# Editing a nanobody against FliT

The target is the flagellar protein FliT from Rhodospirillales, or possibly one domain of it, and the binder is a nanobody. Every structure and every change in binding described here is a computer prediction, not a measurement.

Target sequence: MTNLAQVTESARDLRHKIRRGIEAAEKGDVIDLLPVQAEVDSLCAALAALPKDESDAVQSDVIGLVEELSTLSDKLNQGLVIIRNELKDLSERQRAVSAYGKAP

Starting nanobody: QVQLQESGGGLVQAGGSLRLSCAASGSLFWLSRMGWYRQAPGKQRELLASISPSGRTKYADSVKDRFTISRDNAKNTVYLQINSLKPEDTAVYYCNSETLVSGLTFETYWGQGTQVTVSS

Predicted complex (target, then binder):
């Protein structure tokens, strides 16, 4: 069931998907992260099943993956802060327009 | 479940040095981003230094020439070397861990802190 070559390939494929996700987040594009979440969970399960010497062999790939996931998470959180501030500004403008229209 | 235990604090004279340690329990320490913070009475908690799983470090400008963060993955421990200490460095020092727990979810775990007191 566990296979070092398959785990290594999966980690590298997932890193490519995450890098594309980082680029999309930087552009403000909409991204579907459900497949990434599922693939990360599957990879973590496969890593836990590897013998220690095989787990050590993929260590640099896994470290790279986790650092890229952290970067993606940071980009998404920055986007959420921007969106929250824009929604707050929109809400404040909506109240001002409504009050202004009552006393034209 | 990650538990963190800081040690190495104490009373030290100005100009002195301390080495703080943070021992982590649990597996996969080598995948966690580790950090050191401090909080003085009446002040907000301040990030001092962080170290990524690959060993890349970042420092707050206020401390970058005096503090050094390092990690020892074999011992599941992160260190903060704090040199040329000043009375304004007096604070409780905390370590934290940002650990991947599920998919894209990172959880932050905190230690209970260690007191550093710098006398003039």
């Amino acid at each position: 069931m566990t296979n070092l070559a398959q785990v290594t390939e999966s980690a590298r494929d997932l890193r490519h998907k995450i890098r594309r996700g980082i680029e999309a987040a930087e552009k403000g594009d909409v991204i579907d992260l459900l497949p990434v979440q599922a693939e990360v969970d599957s990879l973590c399960a496969a890593l836990a099943a590897l013998p220690k010497d095989e787990s050590d062999a993929v260590q640099s790939d896994v470290i790279g993956l986790v650092e890229e996931l952290s970067t993606l998470s940071d980009k998404l959180n920055q986007g959420l802060v921007i969106i929250r501030n824009e929604l707050k500004d929109l809400s404040e403008r909506q109240r001002a327009v409504s009050a202004y229209g009552k006393a034209p | 479940q990650v538990q963190l235990q800081e040690s190495g604090g104490g009373l030290v004279q100005a100009g002195g040095s301390l080495r703080l340690s943070c021992a982590a329990s649990g597996s996969l320490f080598w995948l966690s981003r580790m950090g050191w913070y401090r909080q003085a009475p009446g002040k907000q908690r301040e990030l001092l230094a962080s170290i990524s799983p690959s060993g890349r470090t970042k420092y707050a400008d206020s401390v970058k020439d005096r503090f050094t963060i390092s990690r020892d993955n074999a011992k599941n421990t992160v260190y903060l070397q704090i040199n040329s200490l000043k009375p304004e460095d007096t604070a409780v020092y905390y370590c934290n861990s940002e650990t991947l727990v599920s998919g894209l979810t990172f959880e932050t775990y905190w230690g209970q802190g260690t007191q550093v007191t710098v006398s003039s």

With each chain numbered sequentially, the starting design sits against FliT's helices as follows. In CDR1, Trp30 and Leu31 cover the target's Val62 and Ile63, and Arg33 hydrogen-bonds to its Ser70. In CDR2, Ser52, Pro53 and Ser54 gather around the target's Glu67. In CDR3, Gly103 makes a backbone hydrogen bond to FliT's Asp41, while Leu104 and Phe106 meet its Leu69.

Each step edits the incumbent, the best nanobody so far, and is compared with it.

## What does tyrosine in place of Ser102 do?

It is predicted to impair binding. The serine only grazes FliT's Asp41, and the tyrosine variant has no reliable pose, so contacts cannot explain the loss. The starting design stays.

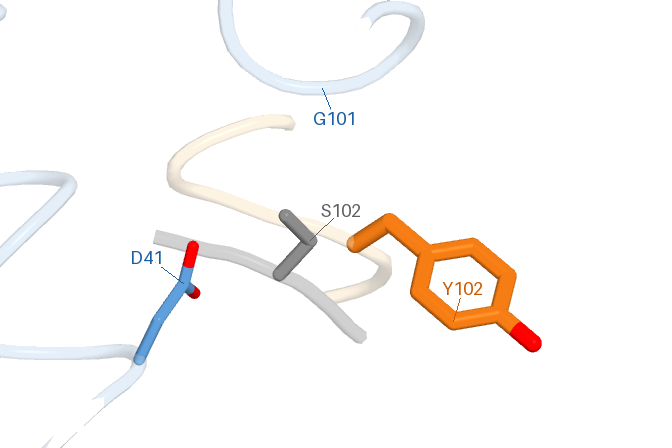
Tyrosine in place of Ser102 near FliT's Asp41, with the old side chain gray, the new one orange and target residues blue. Only one of the repeated predictions is pictured each time, with dashes for its possible hydrogen bonds; a bond that most other predictions lack is treated as absent in the text.

## And aspartate in place of Ser102?

Computed binding goes down, and no convincing pose emerges. A negative charge beside the target's Asp41 could be repelled. The edit is dropped.

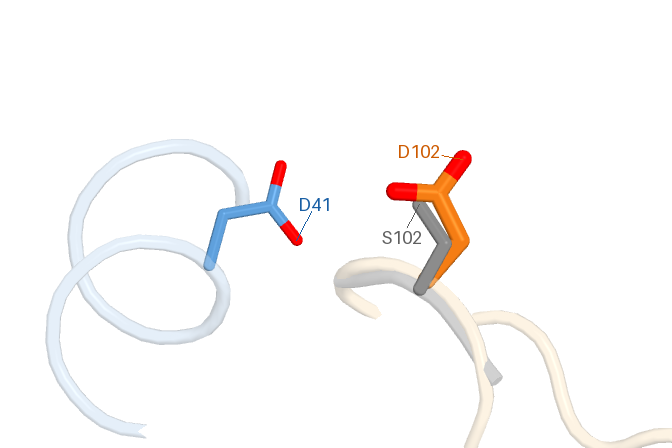
Aspartate in place of Ser102, beside the target's Asp41.

## What about glycine in place of Leu31, Arg33 and Ser52?

The calculation disfavors the trio and cannot place the nanobody with confidence. Glycine removes the side chains that covered FliT's Val62, Ile63 and Val66 and hydrogen-bonded to its Ser70 and Glu67. Any of these losses could matter, and all three residues stay.

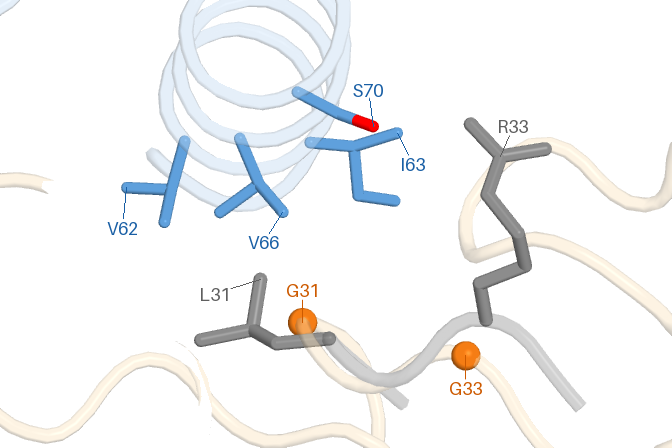
Glycine in place of Leu31 and Arg33, with FliT's Val62, Ile63, Val66 and Ser70.

## How do asparagine in place of Ser54 and valine in place of Leu104 fare?

The predicted effect is negative, with an uncertain pose. Ser54 had hydrogen-bonded to the target's Glu67, and Leu104 had rested on its Leu33, Gln37 and Leu69. Either edit could be responsible, and neither is kept.

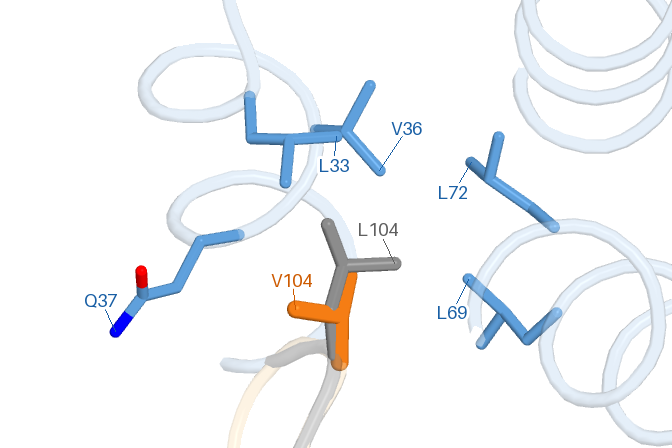
Valine in place of Leu104, near FliT's Leu33, Gln37 and Leu69.

## What happens with leucine in place of Ser54?

The modelled interaction gets weaker, and the pose is again unresolved. Leucine has no hydroxyl to offer the target's Glu67, a plausible cost beside a charged group. Serine stays.

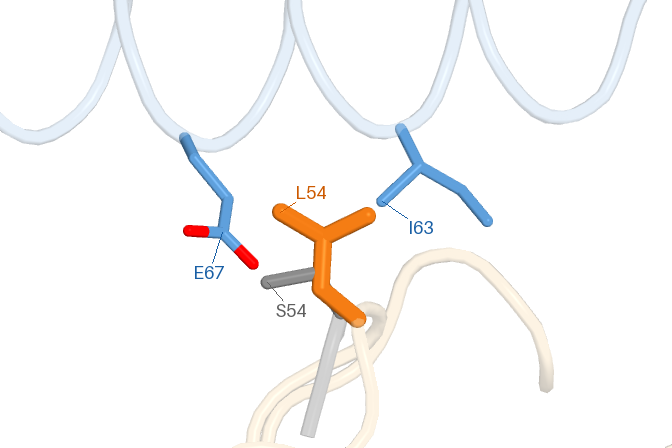
Leucine in place of Ser54, with the target's Ile63 and Glu67.

## What about threonine in place of Leu104 and leucine in place of Thr105?

The pair is predicted to improve binding. Thr104 gives up the old leucine's packing and just brushes FliT's Gln37. Position 105, previously without a lasting contact, now lies against the target's Gln37, Val40 and Leu69.

The binder's Leu100 also reaches FliT's Val40, and its Gly103 gains a backbone hydrogen bond to Gln37. Moving the leucine along one place seems to seat the loop better. This becomes the incumbent.

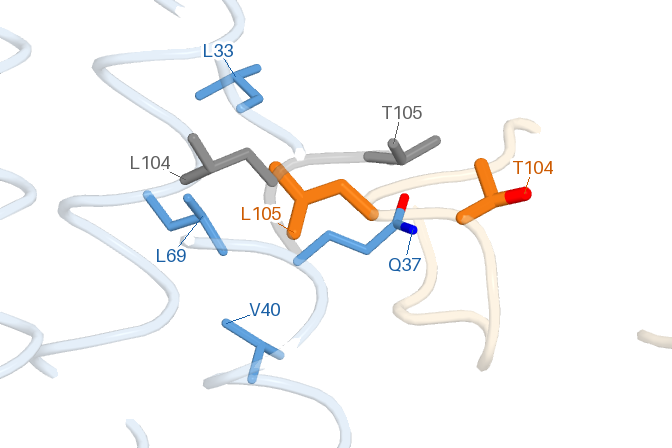
Threonine in place of Leu104 and leucine in place of Thr105 near FliT's Gln37, Val40 and Leu69, with the old binder laid onto the new pose.

## How do lysine in place of Arg33, arginine in place of Ser102 and glycine in place of Glu107 fare?

Computed binding falls. Lys33 loses arginine's hydrogen bond to the target's Ser70 and salt bridge with its Asp74. Arg102 only skims FliT's Asp41, and position 107 remains unengaged. The binder's Leu105 and Phe106 also lose the target's Val40 and Val66, respectively. No single cause stands out, and the incumbent holds.

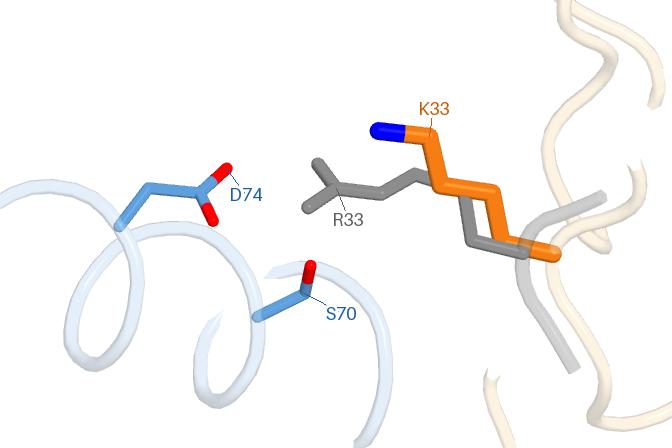
Lysine in place of Arg33, with FliT's Ser70 and Asp74.

## What does tyrosine in place of Phe106 do?

The modelled interaction gets far weaker, with no dependable pose. Phenylalanine nestles against the target's Val66, Leu69, Ser70 and Ser73, and this spot may have neither room nor a partner for an added hydroxyl. Phe106 stays.

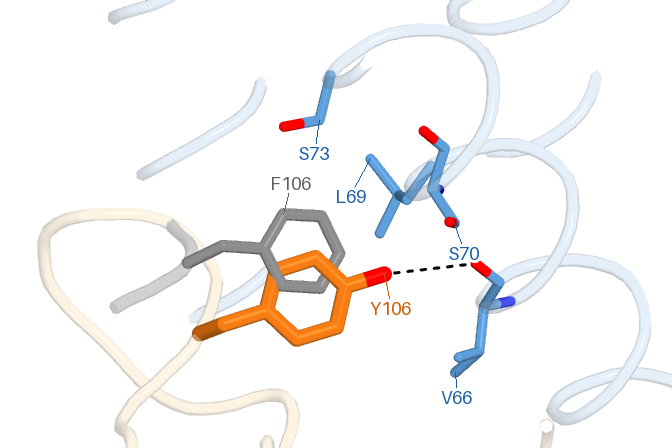
Tyrosine in place of Phe106, among FliT's Val66, Leu69, Ser70 and Ser73.

## What about glutamate in place of Trp30, asparagine in place of Ser52 and tyrosine in place of Ser54?

The calculation strongly disfavors the set and settles on no clear pose. A charge replaces the ring that covered FliT's Gln59, Val62 and Ile63, and both serines bonded to its Glu67 go. Disturbing two patches at once probably explains the large drop. All three edits are discarded.

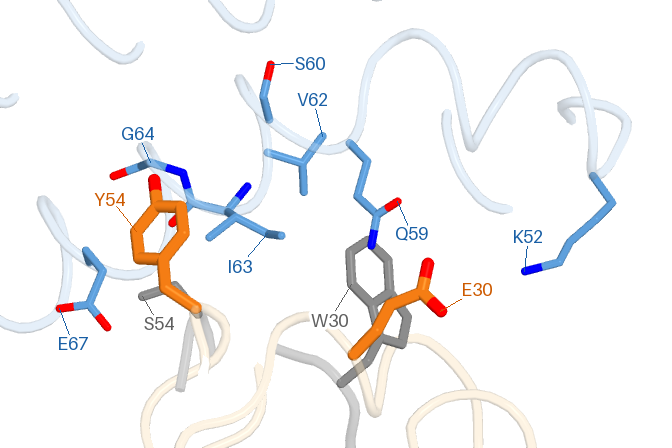
Tyrosine in place of Ser54 and glutamate in place of Trp30, with FliT's Gln59, Val62, Ile63 and Glu67.

## What happens with arginine in place of Glu98?

Computed binding goes up. Glutamate hydrogen-bonded to the target's Ser70 but sat close to its negatively charged Asp74. Arginine keeps the Ser70 bond, adds one to Ser73 and forms a salt bridge with Asp74. Turning repulsion into attraction is the likely reason, and Arg98 joins the incumbent.

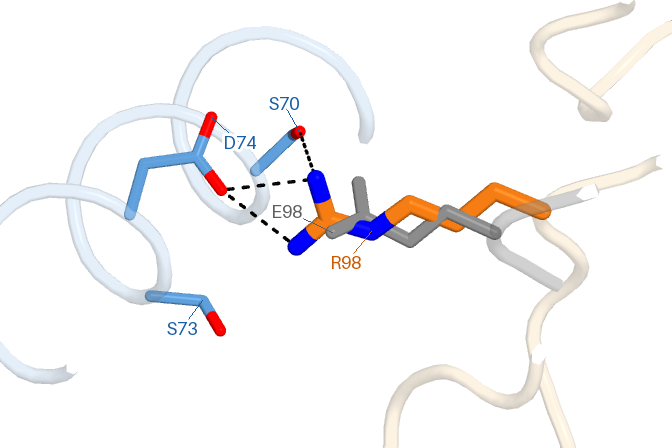
Arginine in place of Glu98, with FliT's Ser70, Ser73 and Asp74.

## How do arginine in place of Ser54 and phenylalanine in place of Thr104 fare?

They are predicted to impair binding. Arg54 forms a salt bridge with FliT's Glu67 but approaches its positive Arg15, and the binder's Ser52 and Pro53 lose their hold on Glu67. Phe104 finds the target's Leu33, Leu76 and Ser73, while the binder's Leu100 trades Val40 for Leu69. The new contacts apparently fail to repay the old, so neither edit is kept.

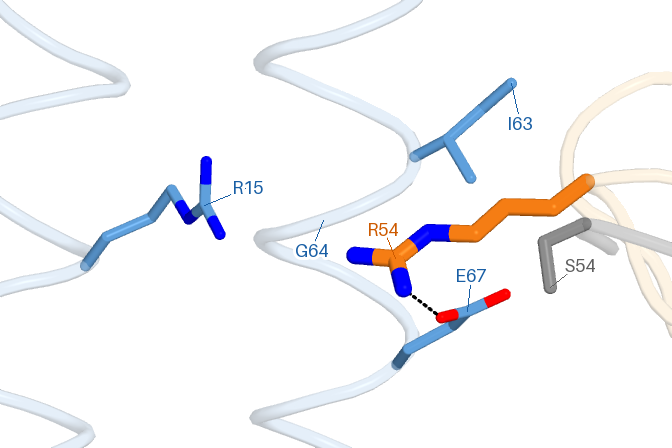
Arginine in place of Ser54, with FliT's Arg15, Ile63 and Glu67.

## What about serine in place of Arg33 and Pro53?

The predicted effect is negative. Ser33 loses the salt bridge with the target's Asp74, and Ser53 hardly reaches the Ile63 and Glu67 that proline leaned on. Both original residues remain.

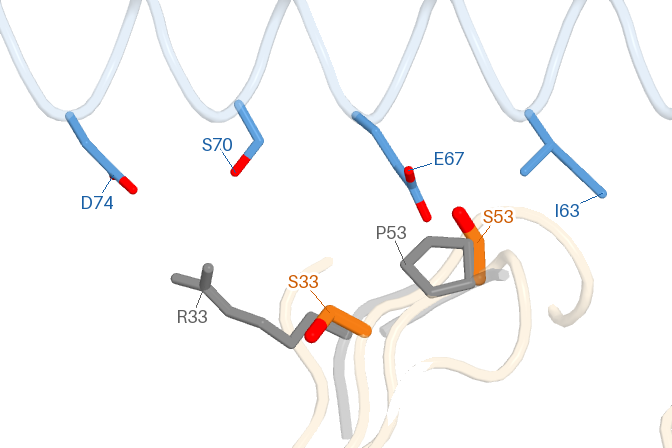
Serine in place of Pro53 and Arg33, with FliT's Ile63, Glu67 and Asp74.

## And threonine in place of Pro53 with histidine in place of Ser102?

The modelled interaction weakens. Thr53 swaps proline's packing for hydrogen bonding to FliT's Glu67. His102 rests on the target's Asp41, to which serine hydrogen-bonds in the incumbent, and the binder's Leu100 loses the target's Val66. Lost packing may outweigh the new bonds, and the incumbent stands.

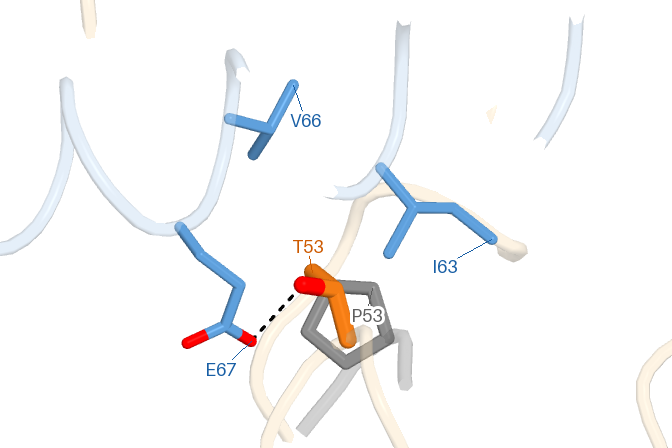
Threonine in place of Pro53, with FliT's Ile63, Val66 and Glu67.

## What does isoleucine in place of Leu31 do?

Computed binding drops. Leucine spans the target's Val62, Ile63 and Val66, whereas isoleucine keeps only Val66. The two are equal in size, so shape probably matters: isoleucine branches closer to the backbone. Leu31 stays.

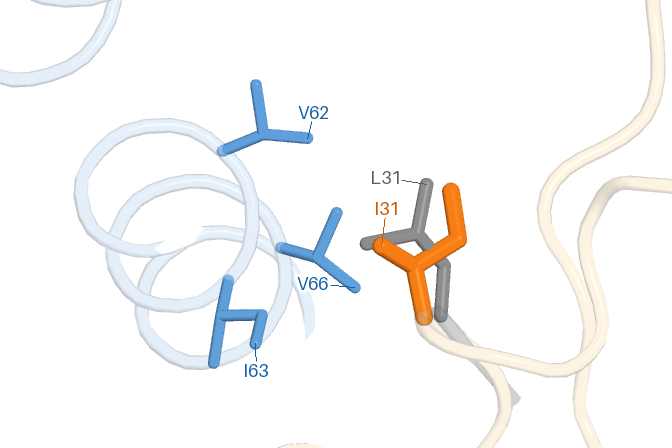
Isoleucine in place of Leu31, with FliT's Val62, Ile63 and Val66.

## How do phenylalanine in place of Leu28 and tyrosine in place of Trp30 fare?

The calculation favors them. Leu28 had no persistent contact, but Phe28 settles onto FliT's Leu47 and Ala48. Tyr30 keeps the target's Gln59 and Ile63 while releasing Val62. The added nonpolar patch may drive the gain, though the edits are not separated. Both enter the incumbent.

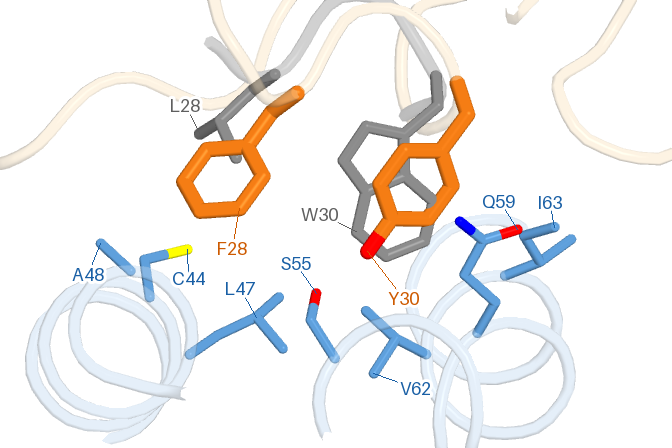
Tyrosine in place of Trp30 and phenylalanine in place of Leu28, with FliT's Leu47, Ala48, Gln59 and Ile63.

## What about tryptophan in place of Tyr30 and isoleucine in place of Thr104?

The pair is predicted to impair binding. Trp30 adds the target's Leu47 and Val62, and Ile104 covers its Leu33, Gln37 and Leu69. But the binder's Gly103 and Leu105 lose FliT's Gln37, and its Leu100 loses Val40. These are contacts that arrived with Thr104 and Leu105, suggesting that isoleucine disturbs that arrangement. The incumbent holds.

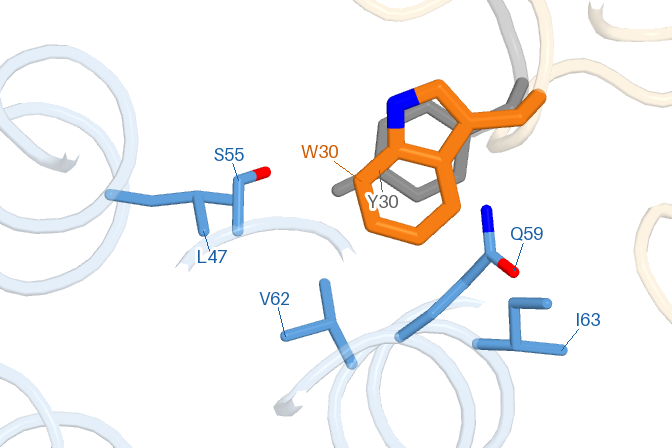
Tryptophan in place of Tyr30, with FliT's Leu47, Gln59, Val62 and Ile63.

## What happens with aspartate in place of Ser32, alanine in place of Val101 and tyrosine in place of Ser102?

The modelled interaction gets stronger. Position 32 still has no regular partner, and position 101 still only grazes FliT's Asp41, but Tyr102 now lies against that aspartate. Tyrosine alone was disfavored in the starting design, so its effect may depend on the accompanying or intervening edits. All three are carried forward.

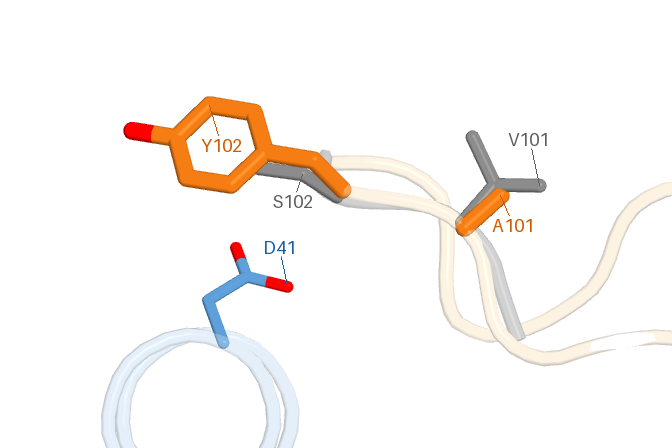
Tyrosine in place of Ser102 and alanine in place of Val101, beside FliT's Asp41.

## What does lysine in place of Arg33 do alone?

Computed binding is about the same, although the salt bridge with the target's Asp74 disappears. Perhaps the binder's Arg98 now serves that aspartate well enough. The incumbent keeps Arg33.

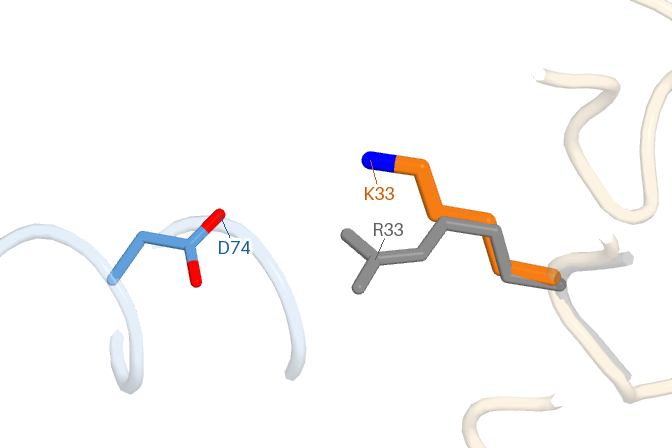
Lysine in place of Arg33, near FliT's Asp74.

## How do phenylalanine in place of Gly103 and aspartate in place of Leu105 fare?

The predicted effect is strongly negative. Phe103 trades backbone hydrogen bonds to FliT's Gln37 and Asp41 for packing around its Val40 and Leu69, while Asp105 loses the leucine's contacts.

The pose shifts. The binder's Tyr102 and Thr104 gain the target's Gln37 and Leu72, respectively, but its Phe28 leaves Leu47 and Ala48, and its Arg33 leaves Asp74. Bulk at 103 or charge at 105 could force the move. Neither is kept.

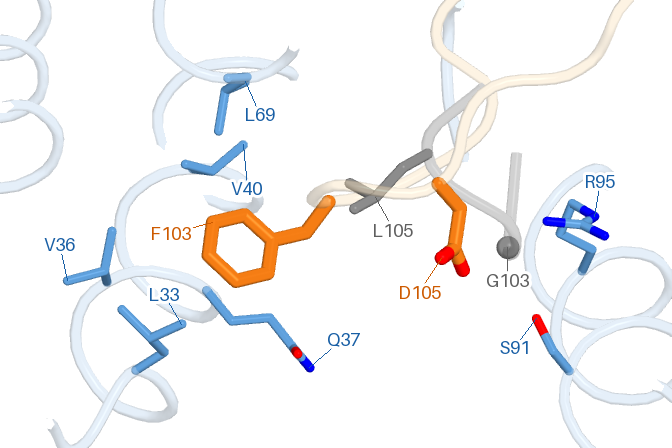
Phenylalanine in place of Gly103 and aspartate in place of Leu105 near FliT's Gln37, Val40 and Leu69, with the old binder laid onto the new pose.

## What does FliT want from a binder?

The best design carries Phe28, Tyr30, Asp32, Arg98, Ala101, Tyr102, Thr104 and Leu105. It has a confidently modelled interface and is predicted to bind far better than the start.

Final nanobody: QVQLQESGGGLVQAGGSLRLSCAASGSFFYLDRMGWYRQAPGKQRELLASISPSGRTKYADSVKDRFTISRDNAKNTVYLQINSLKPEDTAVYYCNSRTLAYGTLFETYWGQGTQVTVSS

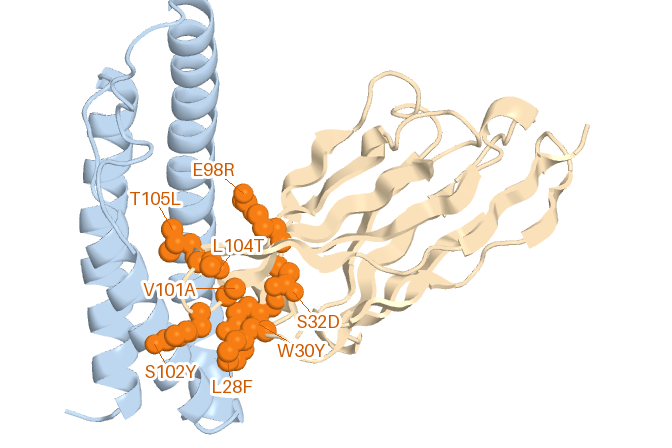
The final complex, with FliT pale blue, the nanobody pale orange and side chains that differ from the start as orange spheres.

The predictions favor well-shaped nonpolar contacts along FliT's helices. On the binder, that means aromatics at 28 and 30 over the target's Leu47 and Ile63, leucine at 31 and phenylalanine at 106 around its Val66, and leucine at 105 on its Val40 and Leu69.

For the target's acidic residues, they favor arginine at 98 facing Asp74, the compact Ser52, Pro53 and Ser54 around Glu67, and glycine at 103 with its backbone bonded to Asp41 and Gln37.

The calculation disfavors a hydroxyl on the ring at 106, isoleucine at 31, leucine at 54 and, in the starting design, aspartate at 102. Larger nonpolar residues at 103 or 104 also lose, though only in combined edits. New contacts appear to help when the rest of the interface stays seated.